# Mutating a minibinder against GrpE

The target was protein GrpE from Cyanophyceae.

Target sequence: MSQSPRDRIAQRRQLQKQQSQIFLELLPVLDDLDRACNHWQQAQQQQQQQPADSSNWWRRLFPWTTQPTPDHPGELNAVVKSAYDGVSLIRQSLLDILERQAVTPIDTLGYPFDPSQMNAMGREASPEAPPNTVIKEILKGYRWQDRVLREAQVIVAEATDHQSSSS

Starting binder sequence: SDLFKKLLKLFKKFNKAVENFDSEELKKVSKEIDEFFKELEEEIENGEIDEDEEMQDVVKLAKLFKKYLKPVLDVLIKILSQ

Here is the predicted structure of the unmutated complex.
Amino acid sequence: MSQSPRDRIAQRRQLQKQQSQIFLELLPVLDDLDRACNHWQQAQQQQQQQPADSSNWWRRLFPWTTQPTPDHPGELNAVVKSAYDGVSLIRQSLLDILERQAVTPIDTLGYPFDPSQMNAMGREASPEAPPNTVIKEILKGYRWQDRVLREAQVIVAEATDHQSSSS
Amino acid sequence: SDLFKKLLKLFKKFNKAVENFDSEELKKVSKEIDEFFKELEEEIENGEIDEDEEMQDVVKLAKLFKKYLKPVLDVLIKILSQ
């Protein structure tokens, strides 16, 4: 039995819809990985900014503990490094898996704002960036092949008009 | 596959247990990780083959989890046991 051309087109569209829904379910996992990477990167930066003269930096990661002891400083440094390295590598491996399926993140930071792929959540003054350039990425957007799965959520550089306030 | 989804869910539980910084949650996640690695080893021994691309992805992610994140749990559990 042969199918009509209309039946074959409709079946293809249904299969593509099912595939896109599977990828959409994975995007929150990538969002969690991005947040985890940022968390451990910030912990690493705090460790570098207050290394020897402050025992409080690591308490900010775990505010309910009251017992920083000298026998933990090296272990806490190793924890932060291992967590950051691990989360970063896991995130990259998942992105590589998705890339084999033609799912890729939308380029945002430093690029011109593109309303077909991005949603501008706000504008901020940035004297070093051209107007309408993406300066912050709030949420990553993703493409599947040549279509947008999810728009990126971004902050763009504000145009510097001659009537803006000066300080 | 079920193993891929289990691994991603386990990562989410890991992040939550670390965020809560709770001894019982950390120990529970550590036990669930050990059970997952045992299940993965059984799937490999049962002839789940090297040419299964999804299984290769699960093994790669699990090795990263074991190498980098499992030691984080072990140290945090040690700290909280003091």

All structures and changes in binding described here were predicted by computation, and none was confirmed by measurement.

## Step 1: N to F at position 15, D to E at position 57

With these two mutations, the binder was predicted to bind less avidly than the starting sequence, which stayed the working design. Binder N15, in helix 1, had only grazed target A36. Binder D57, in helix 3, had rested against target I97 and formed a salt bridge with R100. Phenylalanine added bulk and glutamate lengthened the acid, but the variant could not be placed reliably on the target, and neither mutation could be singled out.

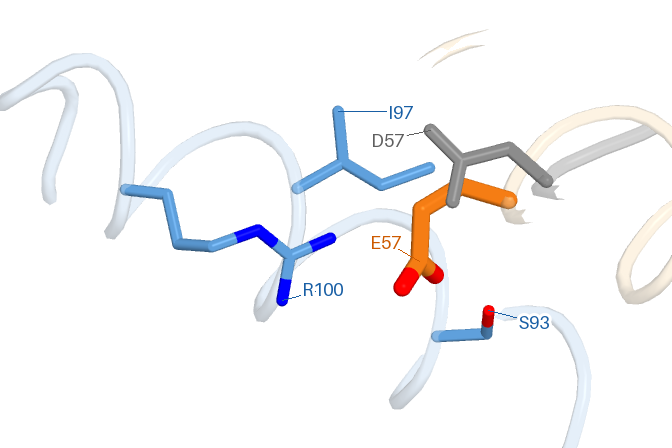
D to E at binder position 57 near target S93, I97 and R100, with the old side chain gray, the new one orange and target residues blue. Each close-up shows one of several predicted models, with close polar atoms joined by dashes; the text goes by what most predictions agree on, which may be fewer bonds.

## Step 2: Y to W at position 68

Carrying this mutation, the binder was predicted to bind far worse than the working design. Binder Y68, in helix 3, had lain across target D85, G86 and L89 and hydrogen-bonded to the backbone of S82. Glycine leaves a shallow hollow on a helix, where a flat ring can settle. Tryptophan's larger ring system may not have fitted there, although no dependable model of the complex emerged to show this.

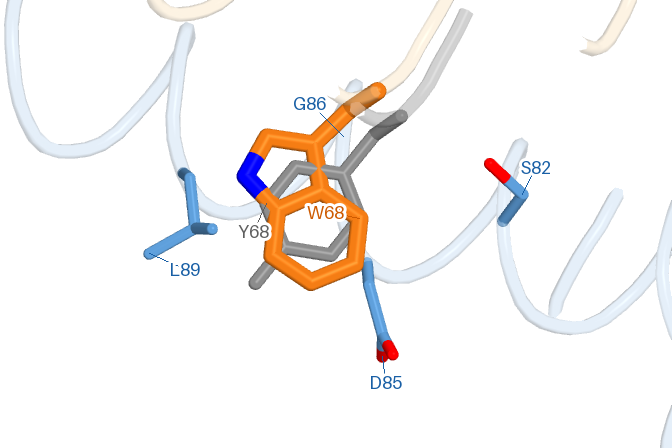
Y to W at binder position 68, with target S82, D85, G86 and L89.

## Step 3: N to H at position 15, Y to F at position 68

This variant was predicted to bind much less strongly than the working design, and its placement was uncertain. Phenylalanine kept the ring of binder Y68 but lacked the hydroxyl, the likely donor to the backbone of target S82. Losing that bond was a plausible cause, but the histidine introduced near target A36 could also have contributed.

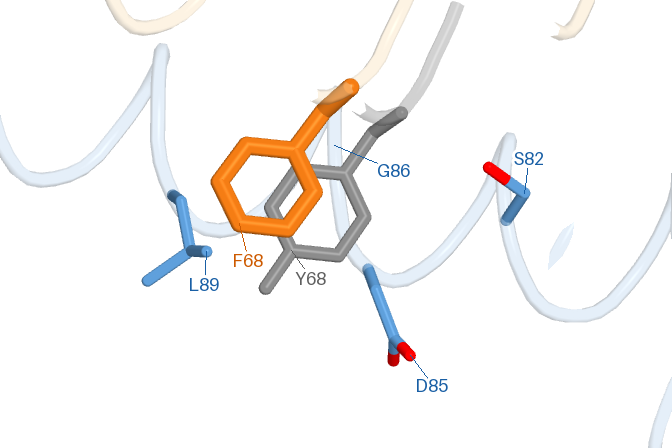
Y to F at binder position 68, with target S82, D85, G86 and L89.

## Step 4: D to F at position 57, V to S at position 72

With this pair, the modelled binder bound far less avidly. Phenylalanine could not replace the charge that binder D57 had offered target R100. Binder V72, in helix 3, had nestled against target V79, S82 and A83, and serine offered less nonpolar surface for that patch. Either loss might have mattered, and the complex was too uncertain to distinguish them.

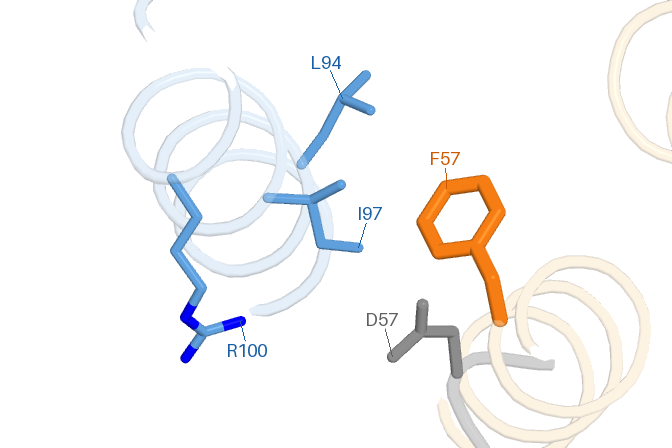
D to F at binder position 57, with target L94, I97 and R100.

## Step 5: L to V at position 76

Carrying valine here, the binder was expected to bind worse than the working design. Binder L76, in helix 3, had just brushed target V79, whereas the valine packed against it, so the contacts did not explain the decline. One possibility was that valine, which branches close to the backbone, suited the helix less well.

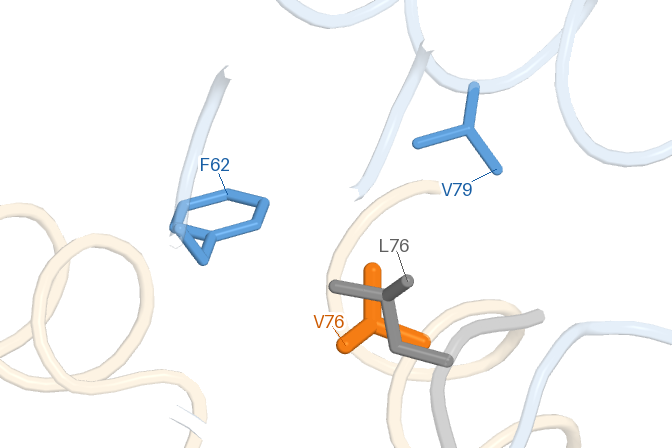
L to V at binder position 76, with target F62 and V79.

## Step 6: F to Y at position 21, V to A at position 72

Predicted binding was much weaker for this variant than for the working design. Binder F21, in a loop, had sat against F62, W64 and T65 of a target loop. Tyrosine brought a polar hydroxyl into that largely aromatic setting, while alanine trimmed the side chain facing target V79, S82 and A83. No trustworthy arrangement was found, and the cost could not be divided between the mutations.

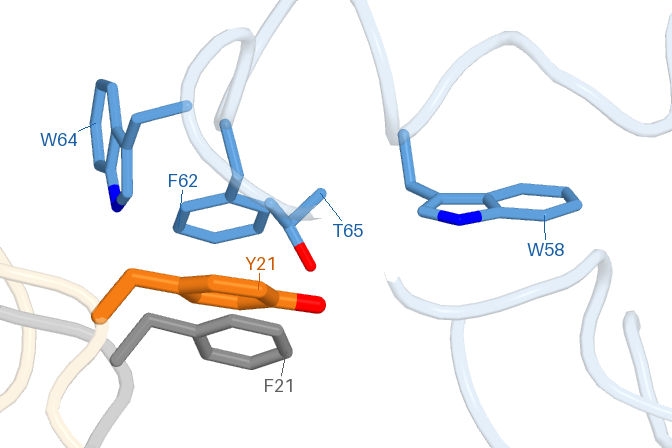
F to Y at binder position 21, with target W58, F62, W64 and T65.

## Step 7: F to G at position 21, L to M at position 76

With both mutations, the binder was predicted to bind less avidly. Glycine removed the ring that had met target F62, W64 and T65, and probably loosened the binder's loop. Methionine put a longer, more flexible side chain near target V79. The way this variant sat on the target remained unresolved, so the result said little about either mutation alone.

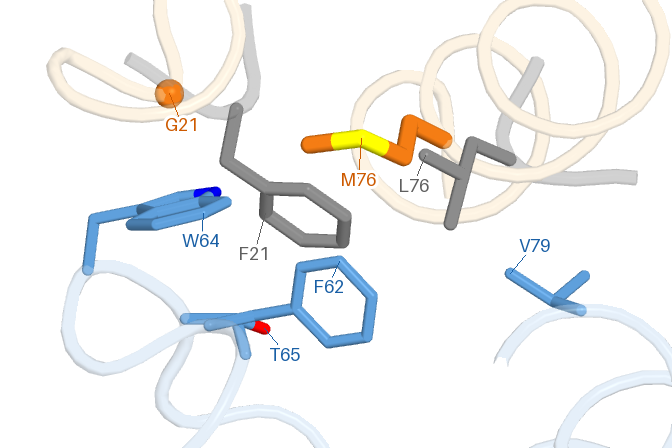
F to G at binder position 21 and L to M at position 76, with target F62, W64, T65 and V79.

## Step 8: D to E at position 57

Carrying only this mutation, the binder was predicted to bind far worse than the working design, with no reliable placement. Glutamate kept the negative charge, so charge alone seemed insufficient: the shorter aspartate may have had the reach needed to pair with target R100 while lying against I97. The decline had been smaller in step 1, where F15 was also present, but such uncertain models could not show why.

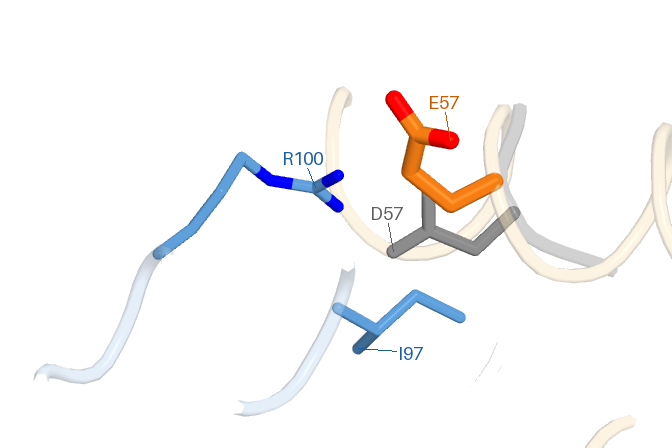
D to E at binder position 57, with the variant laid onto the earlier design's pose beside target I97 and R100.

## Step 9: E to N at position 19, Y to V at position 68

This variant was computed to bind much less strongly, and again its position on the target was unclear. Binder E19, in helix 1, had made only slight contact with target W64. Valine at position 68 supplied neither a ring to cover target G86 nor a hydroxyl for S82. Given step 2, this was the likelier cause, although it was not isolated. The starting sequence remained the working design.

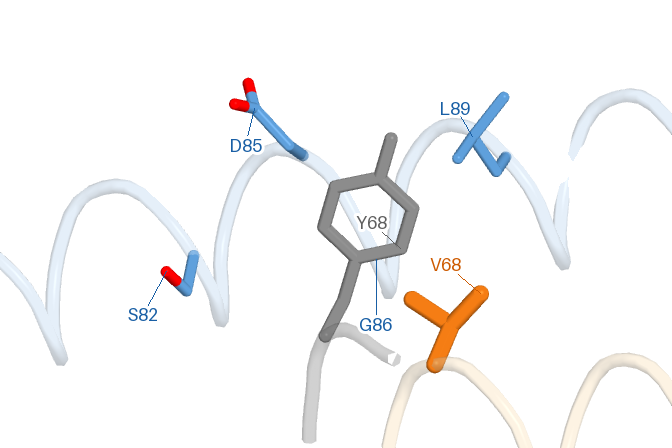
Y to V at binder position 68, with target S82, D85, G86 and L89.

## Step 10: V to T at position 18

With threonine here, the binder was predicted to bind more avidly, and it became the working design. Binder V18, in helix 1, had packed against target W40. Threonine, similar in shape but with a hydroxyl replacing a methyl, only skimmed W40 and F62. The hydrogen bond from binder Q82 to target H72 also disappeared. These contacts did not account for the gain.

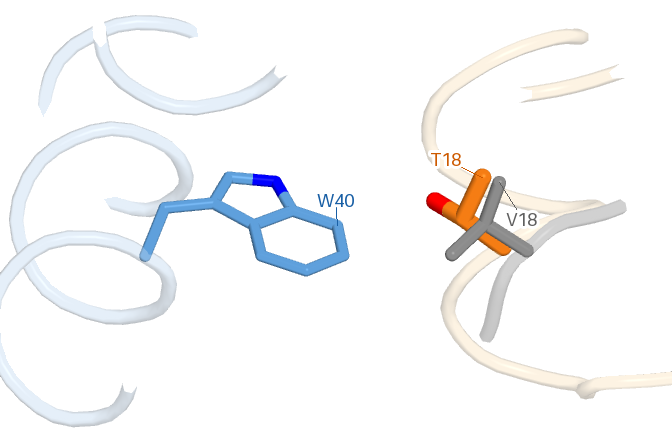
V to T at binder position 18, with target W40.

## Step 11: V to L at position 75

Carrying leucine here, the binder was expected to bind worse than the T18 working design. Both side chains met target V79 from helix 3. In the variant, however, binder L76 lost its packing on V79, and binder K78 lost its salt bridge with target E75. The larger leucine may have nudged this stretch of helix away from the target.

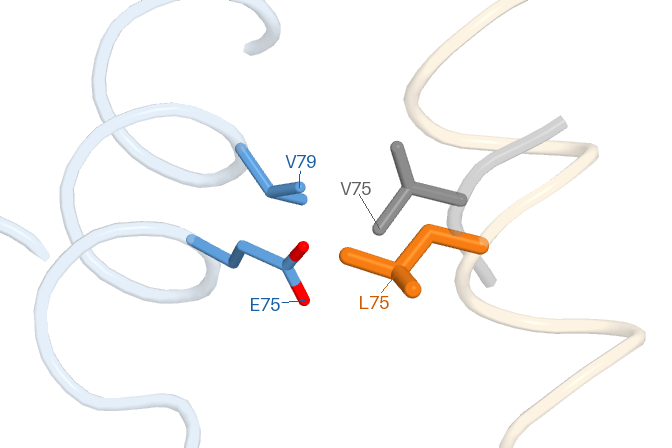
V to L at binder position 75, with target E75 and V79.

## Step 12: E to I at position 19, F to N at position 21

This variant was predicted to bind less strongly than the working design. Binder E19 had been at the fringe of target F62 and W64, while isoleucine reached A36 and H39. Binder F21 had by now lain against target F62, T65 and Q67, while asparagine met F62 and W64. Elsewhere, binder V75 gained contact with target E75, and binder L76 lost its packing on target V79. The new contacts may not have repaid the loss of the aromatic ring, but the two effects were not separated.

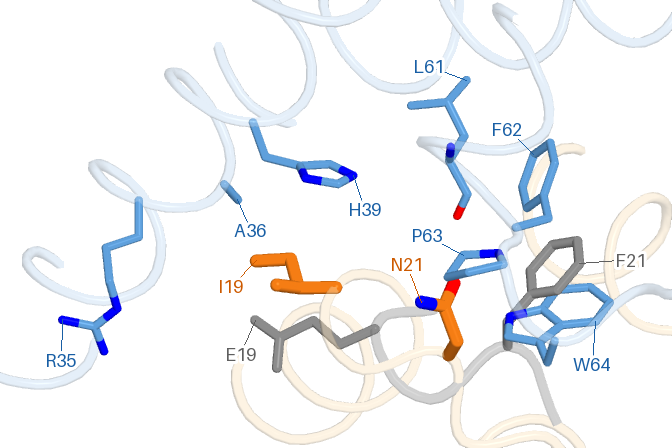
F to N at binder position 21 and E to I at position 19, with target R35, A36, H39, L61, F62, P63 and W64.

## Step 13: L to Q at position 61

With glutamine here, the modelled binder bound far less avidly. Binder L61, in helix 3, had rested on target I97 in the working design and on I90 at the start. Burying a polar amide against such nonpolar residues costs it hydrogen bonds to water. That probably explained the decline, though the variant gave no dependable complex to inspect.

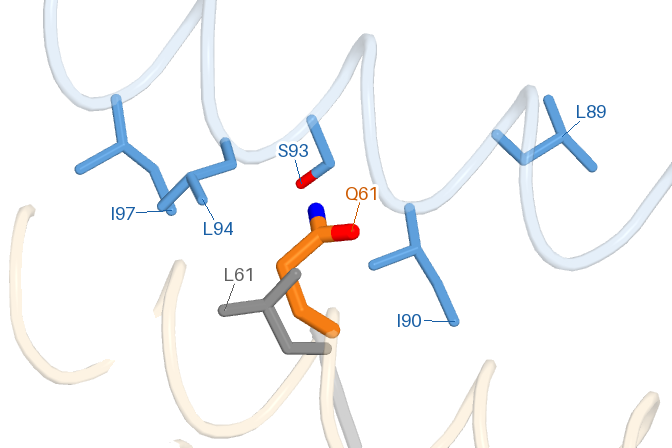
L to Q at binder position 61, with the variant laid onto the earlier design's pose beside target L89, I90, S93, L94 and I97.

## Step 14: K to M at position 12, V to T at position 72

Carrying this pair, the binder was predicted to bind better, and both mutations joined T18 in the working design. Binder K12, in helix 1, had scarcely reached target D32, whereas methionine packed against V29 and D32. Binder N15 also gained a hydrogen bond to D32, and binder V75 came against target E75.

Threonine at position 72 kept valine's contact with target V79 but not those with S82 and A83. Unlike the earlier serine and alanine, it preserved valine's branched shape. Neither mutation was tested alone, so the gain belonged to the pair.

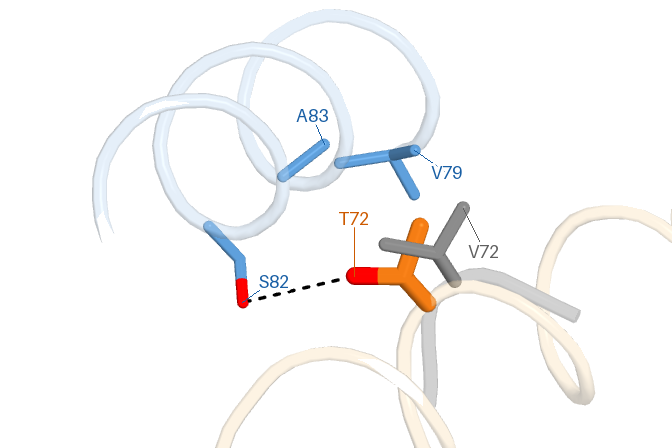
V to T at binder position 72, with target V79, S82 and A83.

## Step 15: E to Q at position 19

This variant was predicted to bind about as strongly as the working design, and it was not carried forward. Binder E19 had lightly touched target F62 and W64. Glutamine formed a hydrogen bond to the backbone of W64, but neighbouring binder N20 lost its own backbone hydrogen bond with that residue. The exchange may simply have cancelled out.

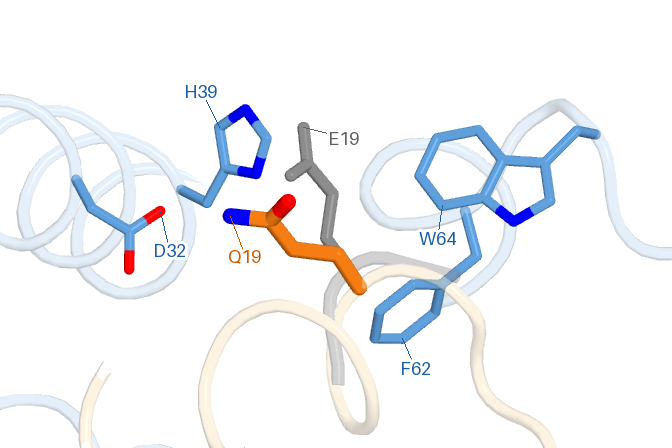
E to Q at binder position 19, with target D32, H39, F62 and W64.

## Step 16: L to M at position 76

With methionine here, the binder was predicted to bind more avidly, and the mutation was kept. Binder L76 had packed against target V79, while methionine made only light contact with W40, F62 and V79. Elsewhere, binder T72 gained packing on target A83, and binder E53 on R100. The flexible side chain may have let helix 3 settle better. The decline in step 7 could therefore have come from G21, although the rest of the binder had also changed since then.

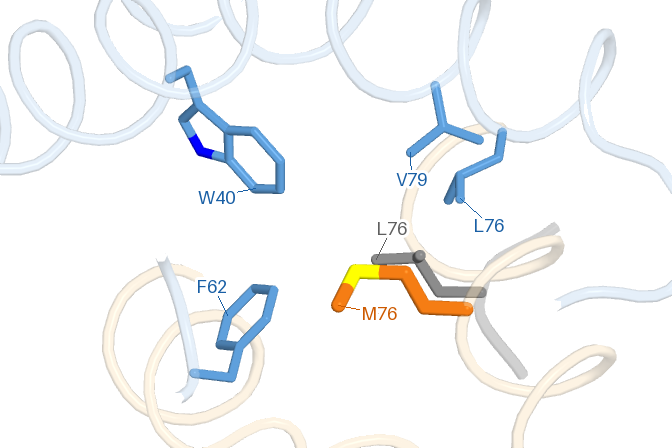
L to M at binder position 76, with target W40, F62, L76 and V79.

## The final design

The best design overall came from step 16 and carried M12, T18, T72 and M76. It was predicted to bind far better than the starting binder, and its interface was modelled with confidence.

Final sequence: SDLFKKLLKLFMKFNKATENFDSEELKKVSKEIDEFFKELEEEIENGEIDEDEEMQDVVKLAKLFKKYLKPTLDVMIKILSQ

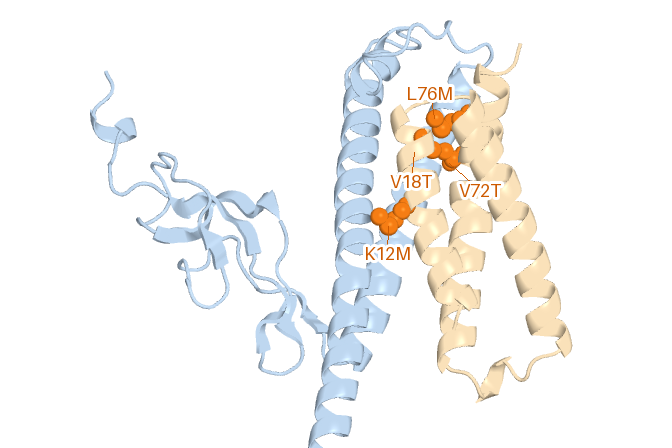
The whole final complex, with the target pale blue, the binder pale orange and the side chains that differ from the start as orange spheres.

## What this target wants from a binder

The predictions favored a largely nonpolar face on helix 3, with binder L61, L64, F65 and L69 gathered around target I90. They favored tyrosine at position 68, lying over target G86 and bonding to S82, and aspartate at 57, paired with target R100 alongside binder E53. Further along, compact branched residues at 72 and 75 covered target V79, binder K78 paired with target E75, and methionine was preferred at 76.

On helix 1, the favored design placed nonpolar L8 and M12 against target V29, N15 in a hydrogen bond with target D32, and threonine at 18. Binder E19 paired with target R35, though glutamine had been tolerated there. Binder F21 supplied an aromatic ring to target W58 and F62.

The single mutations to avoid, by these predictions, were tryptophan at 68, glutamate at 57, glutamine at 61, leucine at 75 and valine at 76. Replacing F21, shrinking position 72 and putting phenylalanine or valine at 68 were also disfavored, though only ever in combination with another mutation.